Side-chain changes in a minibinder against RsbS

The target is RsbS, the negative regulator of sigma-B, from Actinomycetes.

Target sequence: MVEVGGVLVATLGDELDDAEALAFQHDVAARVVRERVRGVLLDISALEVVDSFISKVIGDTASVVRVLGARVAVVGMRPAVAITLVELGLPLAGVTTALTLDHGMRALTRPGDGAGLPPVGDGAARGPGTP

Starting binder sequence: SNNMTMKEILELIKELQAEILKYKRAGKLEEVSDETLERFMDLVDQFMKKHENGEEVDPEVEQNNPHVIAAKGLIDLIKKAKAAAQ

Predicted starting complex, target first:
């Protein structure tokens, strides 16, 4: 995991077992608290397919980051992964996506005073220092 | 009319996607009609053209982008299923 400009870049690898995936979620949350980052880019571009457990880890990680007061974007979501998330009925309204790390970085560092962001999506507050 | 907003296009994508997923769960993607596939492809194309041109940027649409990603994947799966059934 690498921090750039107050944004944590966290990559979920394609060969994690269930325990390693839970450790990843925990490590992201711990880093958000310790470093007081304003945003997380959750890079899932290595994932070609996911099962229901990994899908839940992705959603829960995004939710935990927002509860901790940081913004989150999921980067590199492949079509097969997206289909699985839709099939599972995961609440995608709380998932901001970007095609590339650069797009994700811009989305997370954009001033939040504009007409481009929803007022409140999922009951989680936007991170400190983000409008 | 023909000047649908990105939000309206996305809602139609979601509606067709839900119907297509019923076929997928039944293992019958090859049975999705050519008309339905063409409509689904057209909606995705309309969404991508408006998004690329920046005509409308709605935060709710951005947050629902996973549905467009999934739609592109389903189009590919339908085409593959139809080809395999020949």
């Amino acid at each position: 995991m690498v921090e750039v400009g107050g944004v944590l870049v966290a990559t979920l690898g394609d060969e994690l077992d269930d325990a390693e995936a839970l450790a990843f979620q925990h490590d992201v949350a711990a880093r958000v608290v310790r470093e007081r980052v304003r945003g997380v880019l959750l890079d899932i571009s290595a994932l070609e397919v996911v099962d229901s457990f990994i899908s839940k880890v992705i959603g829960d990680t995004a939710s935990v980051v927002r509860v901790l007061g940081a913004r989150v974007a999921v980067v590199g979501m492949r079509p097969a992964v997206a289909i699985t998330l839709v099939e599972l009925g995961l609440p995608l309204a709380g998932v901001t996506t970007a095609l590339t790390l650069d797009h994700g970085m811009r989305a997370l560092t954009r001033p939040g005073d504009g007409a481009g962001l929803p007022p409140v999506g999922d009951g989680a507050a936007r991170g400190p220092g983000t409008p | 009319s023909n000047n649908m907003t990105m939000k309206e296009i996305l809602e139609l994508i979601k509606e067709l996607q839900a119907e297509i997923l019923k076929y997928k769960r039944a293992g019958k993607l090859e049975e999705v009609s050519d008309e339905t596939l063409e409509r689904f492809m057209d909606l995705v194309d309309q969404f991508m053209k408006k998004h690329e041109n920046g005509e409308e940027v709605d935060p709710e649409v951005e947050q629902n982008n996973p549905h467009v990603i999934a739609a592109k994947g389903l189009i590919d799966l339908i085409k593959k299923a139809k080809a395999a059934a020949q």

All structures and outcomes described here are model predictions, and none comes from an experiment.

1. Which way does predicted affinity move with Q63→E in the binder's third helix? It stays about level, so the starting design remains the reference, the best design so far. Q63 grazes target L92, A93 and V95, whereas E63 grazes target H103. Exchanging one marginal contact for another probably matters little, even with the added negative charge.

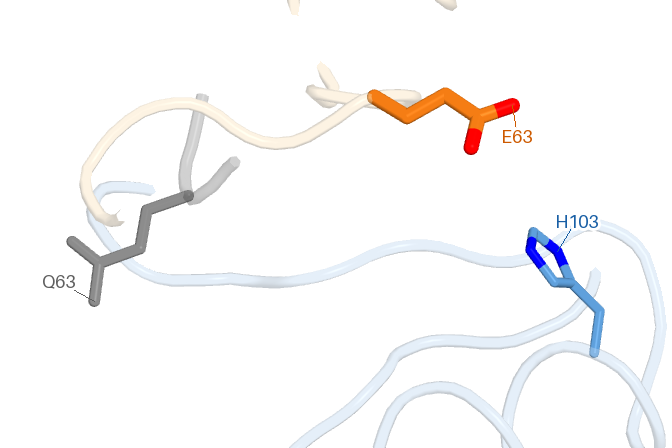
Q63→E near target H103, with the old binder laid onto the new pose, the old side chain gray, the new one orange and the target blue. Only one of the repeated predictions is pictured each time, with dashes for its possible hydrogen bonds; some don't hold up in repeat predictions, and the text doesn't count them.

2. Does H51→F, in the binder's second helix, improve or spoil predicted binding? It improves it, and this mutant becomes the reference. H51 has no lasting contact with the target, but F51 rests against target L99 and H103, plausibly because a larger, nonpolar ring suits a leucine and the face of a histidine. The binder also repositions: its M48 meets target L99, its E62 meets target T96, and its N65 hydrogen-bonds to the backbone of target T97, while its P66 leaves target L92.

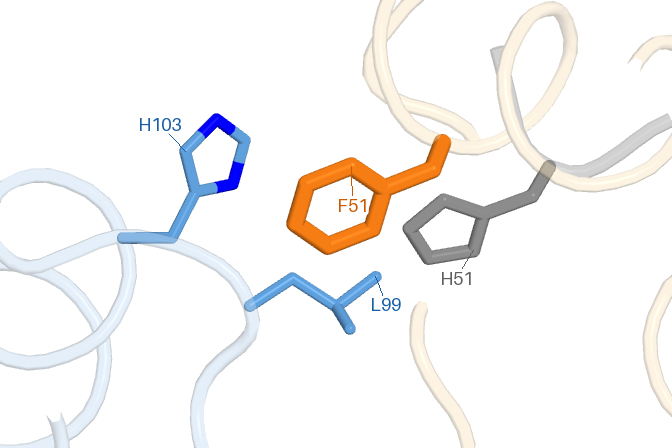
H51→F with target L99 and H103.

3. Does K24→L, in the binder's first helix, help or hurt? It hurts predicted binding. K24 lies against target I83 and E87 and forms a salt bridge with the latter, whereas leucine only brushes I83. Binder R25 takes up a salt bridge with target E87, so reduced packing may matter more here than the missing charge, though these contacts do not establish a cause.

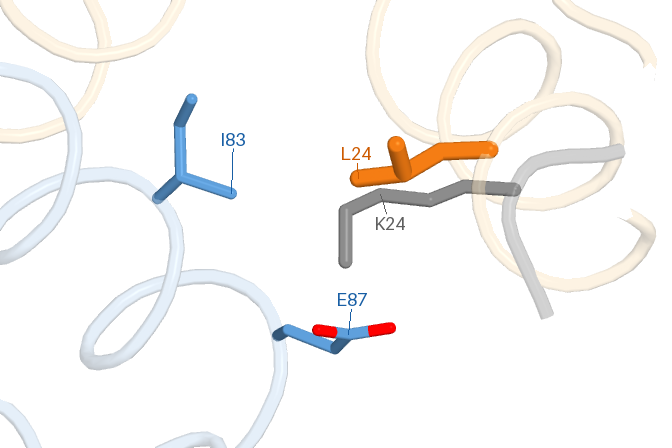
K24→L with target I83 and E87.

4. Will the target be bound less tightly after K24→R? Yes, far less tightly, according to the prediction. Arginine keeps both the contact with target I83 and the salt bridge with target E87, although it no longer nestles against E87 as lysine does. That small difference does not explain so large a loss. Preserving a charge pair is no guarantee of preserving the outcome.

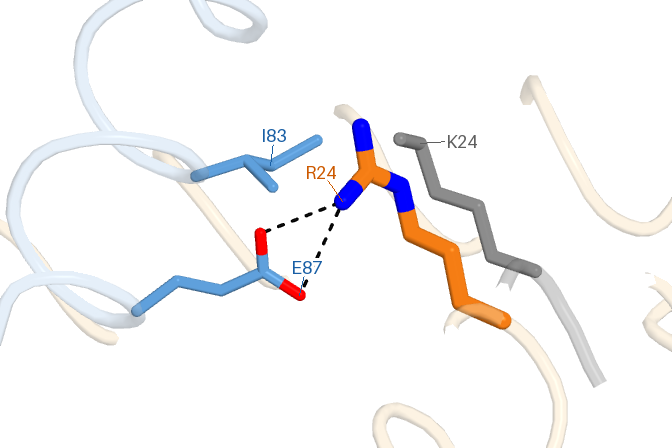
K24→R with target I83 and E87.

5. Would L74→V, in the third helix, strengthen the binder's grip? No, the modelled grip weakens. Both side chains reach target I83, but with valine the binder sits differently: its M48 loses target L99, and its N65 no longer lies against target T97 and L99. One reading is that the shorter side chain keeps its contact at the expense of the fit elsewhere.

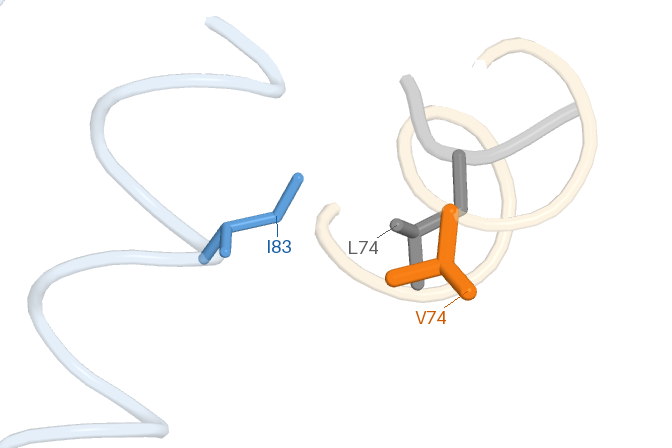
L74→V with target I83.

6. In which direction does computed affinity go with the binder change Q63→M? Downward. In the reference, Q63 has no stable partner on the target, and methionine only skims target V95. Binder P66 regains target L92, but binder M48 parts from target L99, binder F51 parts from target H103, and binder N65 loses its hydrogen bond to the backbone of target T97. The cost seems to arise away from the changed residue.

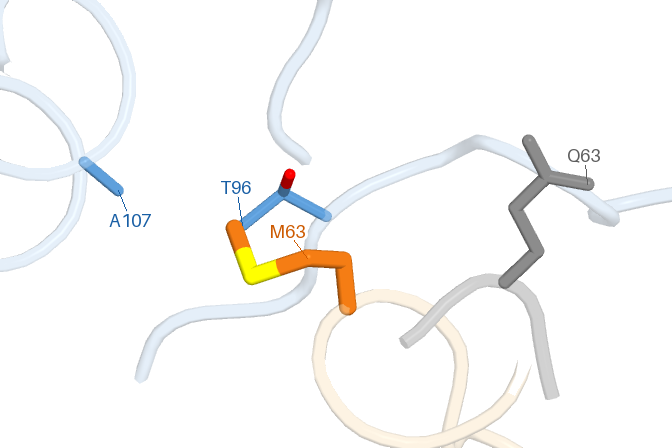
Q63→M with target T96 and A107, the old binder laid onto the new pose.

7. Is E62→T, in the binder's third helix, expected to improve binding or spoil it? To spoil it. E62 sits against target T96 and shares a backbone-to-backbone hydrogen bond with target T97, while threonine makes only glancing contact with T97. The binder shifts, and although its N64 gains a backbone hydrogen bond to target T97, its M48 and F51 come away from the target patch around L99 and H103. Threonine has the same backbone atoms as glutamate, so the side chain presumably affects where they are held.

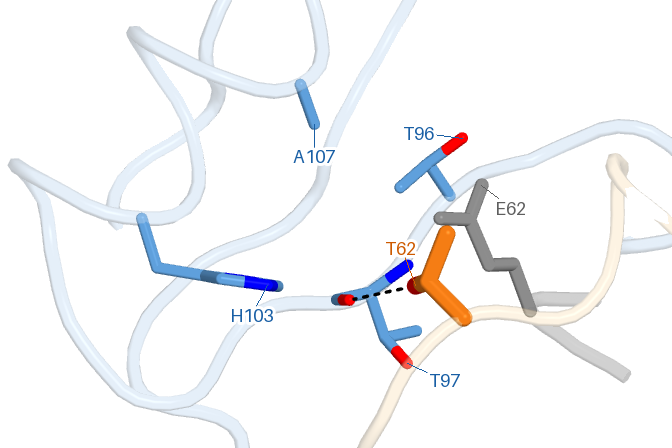
E62→T with target T96, T97, H103 and A107.

8. Is Q63→D a help or a hindrance to the binder? A hindrance, in the prediction. Where glutamine makes no persistent contact, aspartate lightly touches target T97, which does not account for the decline. Aspartate is generally less favorable in helices than glutamine or glutamate, so a local structural cost is possible.

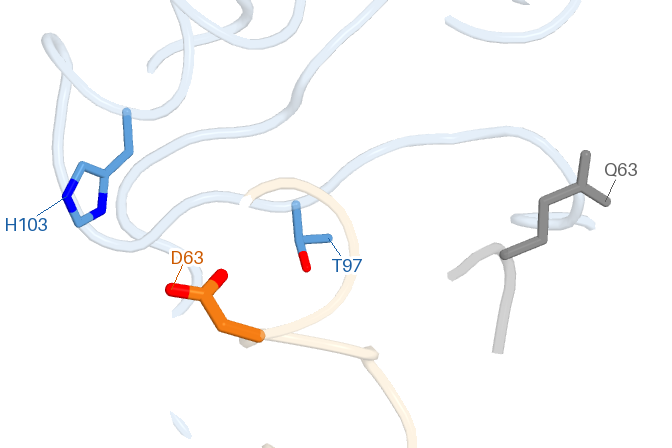
Q63→D with target T97 and H103, the old binder laid onto the new pose.

9. Will the binder hold the target less tightly after K24→D? No, it is predicted to hold about as tightly, and the reference keeps K24. The lysine's packing against target I83 and E87 disappears along with its salt bridge, and aspartate puts a negative charge close to the negative E87. The contacts do not explain why this is tolerated. Since leucine and arginine both fare worse, neither charge nor packing gives a consistent rule for this position.

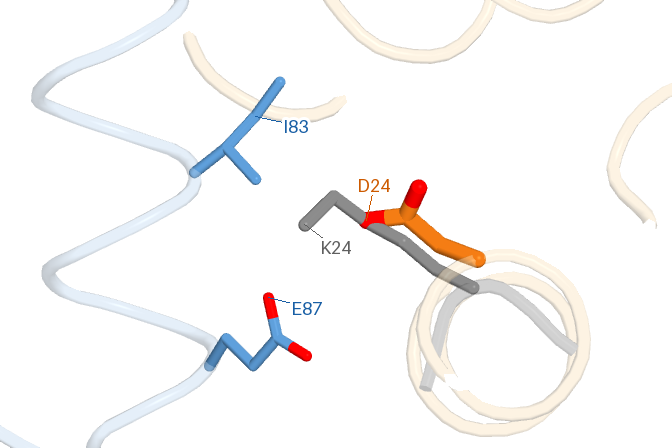
K24→D with target I83 and E87.

10. Would L21→T, in the first helix, tighten the binder's hold? No, it greatly weakens the predicted hold. Threonine still meets target E87, as leucine does, but the binder moves. Its N64 gains a backbone hydrogen bond to target T97, while its M48 loses target L99 and its F51 loses both target L99 and H103. The larger, nonpolar leucine may help seat the binder so that the second helix can reach that patch.

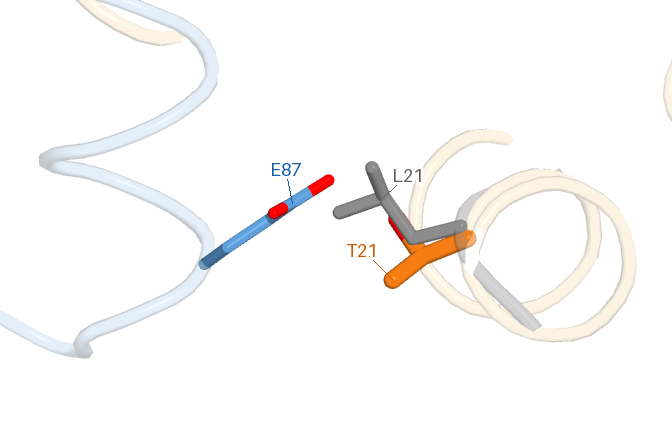
L21→T with target E87, the old binder laid onto the new pose.

11. Where does modelled affinity go with the binder change F51→Q? It falls. The ring's contacts with target L99 and H103 vanish, and glutamine finds no lasting replacement. As the binder resettles, its M48 leaves target L99 and its N65 loses both packing and hydrogen bonding with target T97. New contacts from binder N64 to target T97 and binder P66 to target L92 apparently cannot compensate. This largely undoes the effects of H51→F, supporting the inference that a large, mostly nonpolar ring anchors this region.

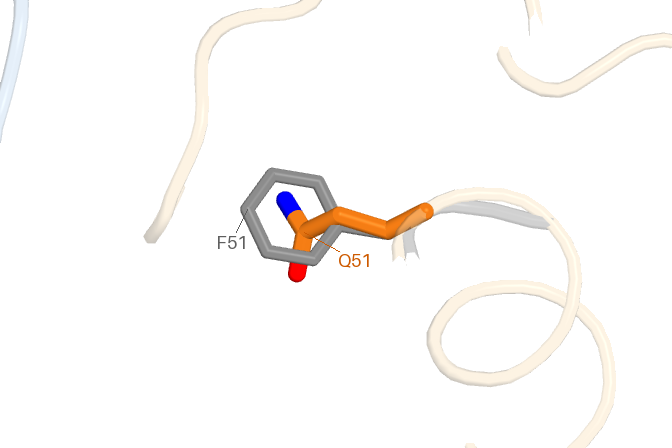
F51→Q, with the old binder laid onto the new pose and no target residue near enough to draw.

12. Does P66→V, in the binder's third helix, make predicted binding better or worse? Better, and this mutant, which also carries F51, becomes the reference. Proline contacts target M77 and T97, whereas valine keeps M77 and reaches target A82 and L85. Its branched hydrocarbon side chain probably suits this wholly nonpolar set of neighbors. Replacing proline also restores a backbone NH, which could benefit the helix.

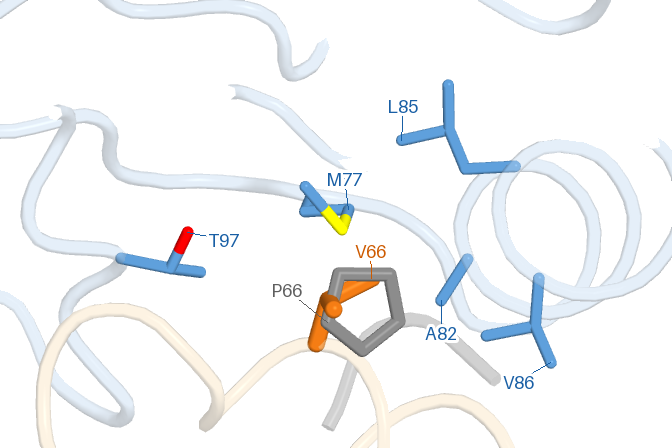
P66→V with target M77, A82, L85, V86 and T97.

13. Does D76→E, further along the binder's third helix, help or hurt? Neither, by the prediction, so it is not carried forward. Neither acidic side chain engages the target in a sustained way, and a little extra length probably has nothing to act on. Binder E62 loses a hydrogen bond to target H103 at no evident cost.

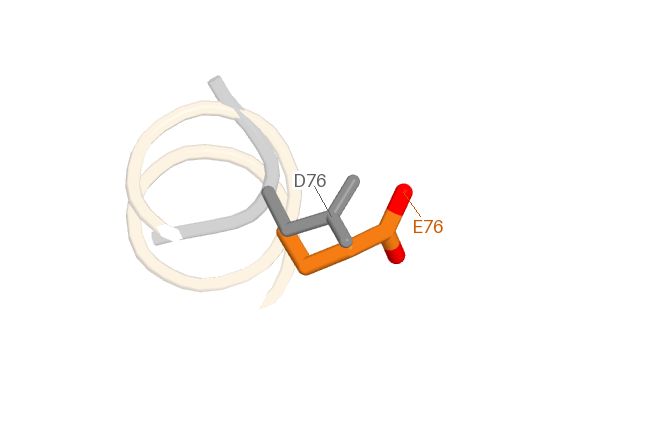
D76→E, with no target residue near enough to draw.

14. Will the target be held more loosely after H67→V in the binder's third helix? No, computed binding is about equal, and the reference stands. Histidine leans on target V86, which valine only grazes. Meanwhile binder V66 gains target T97 and binder V68 gains target L99, while binder E62 loses its backbone hydrogen bond with target T97 and its salt bridge with target R110. The gains and losses may roughly cancel.

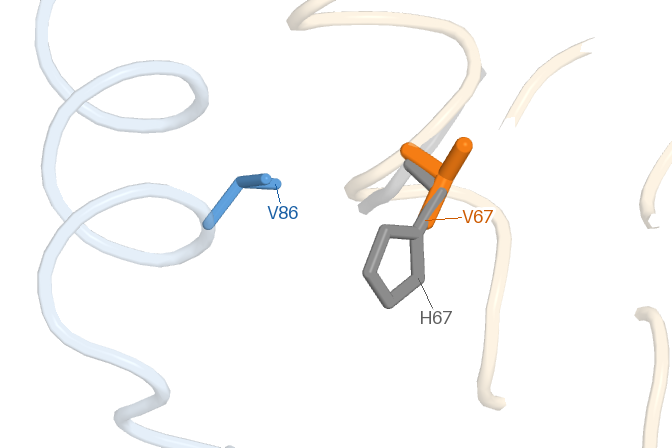
H67→V with target V86.

15. Would A70→K, in the third helix, give the binder a firmer grip? No, the expected grip is weaker. Alanine fits against target A82 and I83, and lysine adds target V86. Binder F47 gains target L99 and binder V66 trades target L85 for V86, but binder K24 loses target I83 and binder E62 loses its backbone bond with target T97. A long, charged side chain probably crowds a nonpolar spot that suits a methyl group.

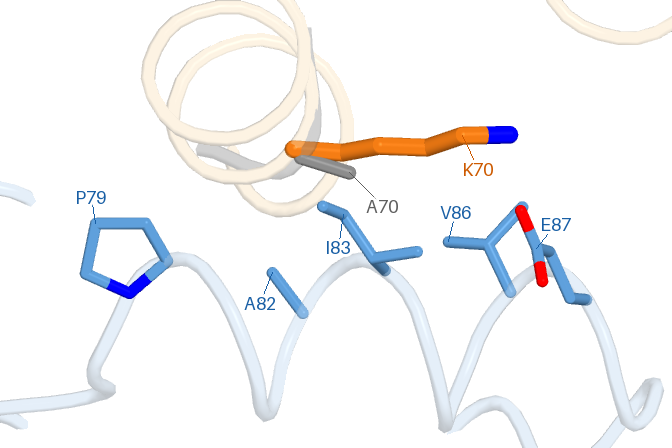
A70→K with target P79, A82, I83, V86 and E87.

16. Which way does Q17→H, in the binder's first helix, move predicted affinity? Down. Glutamine scarcely reaches target V86, while histidine settles against it. Binder F47 also gains target L99, and binder V66 gains target V86. However, binder K24 loses target I83, binder I69 loses target P79, and binder E62 loses its hydrogen bond to target H103. The rigid ring may win its closer contact by disturbing the surrounding fit.

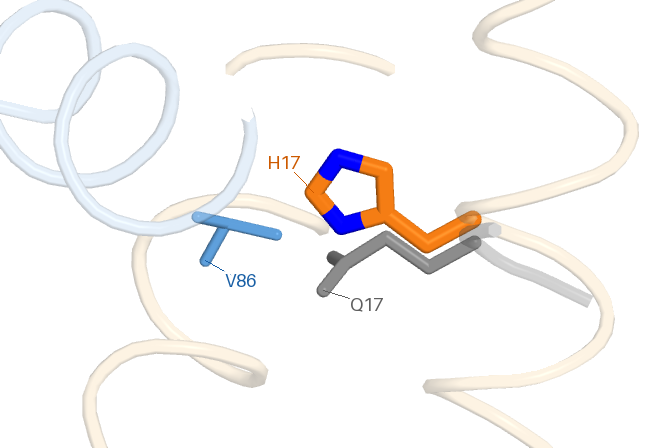
Q17→H with target V86.

17. Does the binder change H67→F improve or spoil modelled binding? It seems to do neither, and H67 stays. Phenylalanine keeps the histidine's contact with target V86 and adds target P91, which binder V66 now also meets. With valine and phenylalanine both faring about as well as histidine, this position appears tolerant, and extra contact here brings no clear reward.

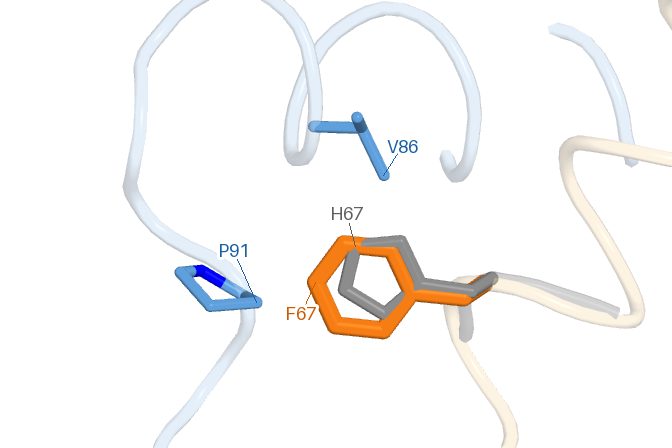
H67→F with target V86 and P91.

18. Does F51→Y help the binder or hurt it? Neither is predicted, so F51 remains. Tyrosine preserves the ring contacts with target L99 and H103 and adds a hydrogen bond to the backbone of L99. Binder F47 and V68 also reach target L99, while binder E62 loses its hydrogen bond to target H103 and its salt bridge with target R110. The shared ring seems to be what matters, with no net benefit from the hydroxyl.

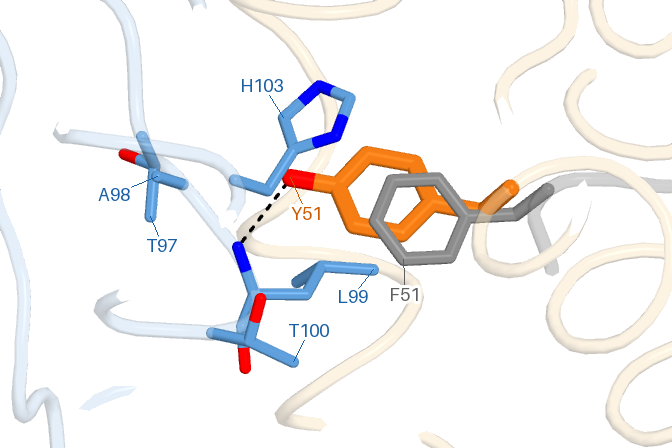
F51→Y with target T97, A98, L99, T100 and H103.

19. Would L21→I strengthen the binder's hold on the target? No, predicted binding stays roughly where it was, and the reference is unchanged. Isoleucine retains the leucine's contact with target E87 and adds target V86, while binder R25 hydrogen-bonds to the backbone of target E87. Isoleucine branches close to the backbone just as threonine does, so the large loss with threonine more likely reflects its smaller size or polarity than its branching.

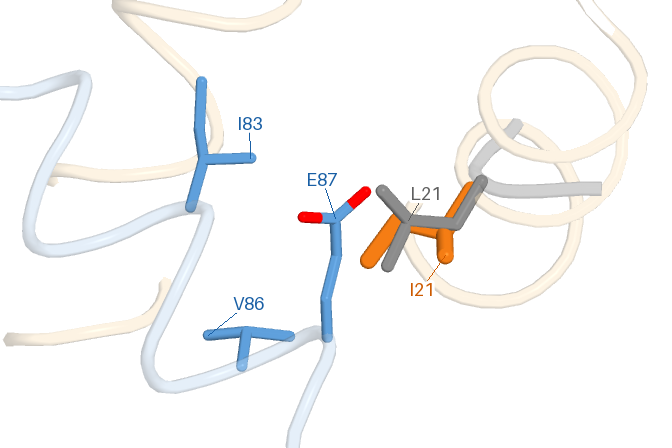
L21→I with target I83, V86 and E87.

The best design overall carries H51→F + P66→V. It is predicted to bind far better than the starting design, and its interface is modelled with confidence.

Final binder sequence: SNNMTMKEILELIKELQAEILKYKRAGKLEEVSDETLERFMDLVDQFMKKFENGEEVDPEVEQNNVHVIAAKGLIDLIKKAKAAAQ

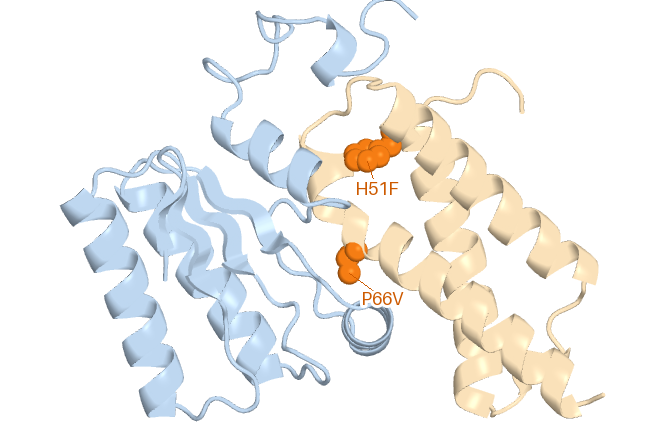
The whole final complex, with the target pale blue, the binder pale orange and the side chains that differ from the start as orange spheres.

The predictions favor a binder that covers two largely nonpolar areas of RsbS. At target L99 and H103, they favor phenylalanine or tyrosine at binder position 51 over histidine or glutamine, with binder M48 alongside. At target M77, A82 and L85, they favor valine over proline at binder position 66. Nearby, around target I83, they prefer a small alanine to lysine at binder position 70, and leucine to the shorter valine at 74. Binder I69 touches both areas, though no mutant tests it.

Along the target loop at T96 and T97, the predictions favor keeping binder E62, which joins binder N65 in hydrogen-bonding to the target backbone. Beside target E87, binder position 21 does best with a bulky hydrophobic residue, either leucine or isoleucine, while binder positions 67 and 76 tolerate the alternatives tried. Changes to avoid in the binder include threonine at 21 or 62, histidine at 17, methionine or aspartate at 63, and leucine or especially arginine at 24, where a salt bridge appears neither necessary nor sufficient. An added contact alone is a poor guide, since many of the less favored mutants gain one while giving up others elsewhere in the interface.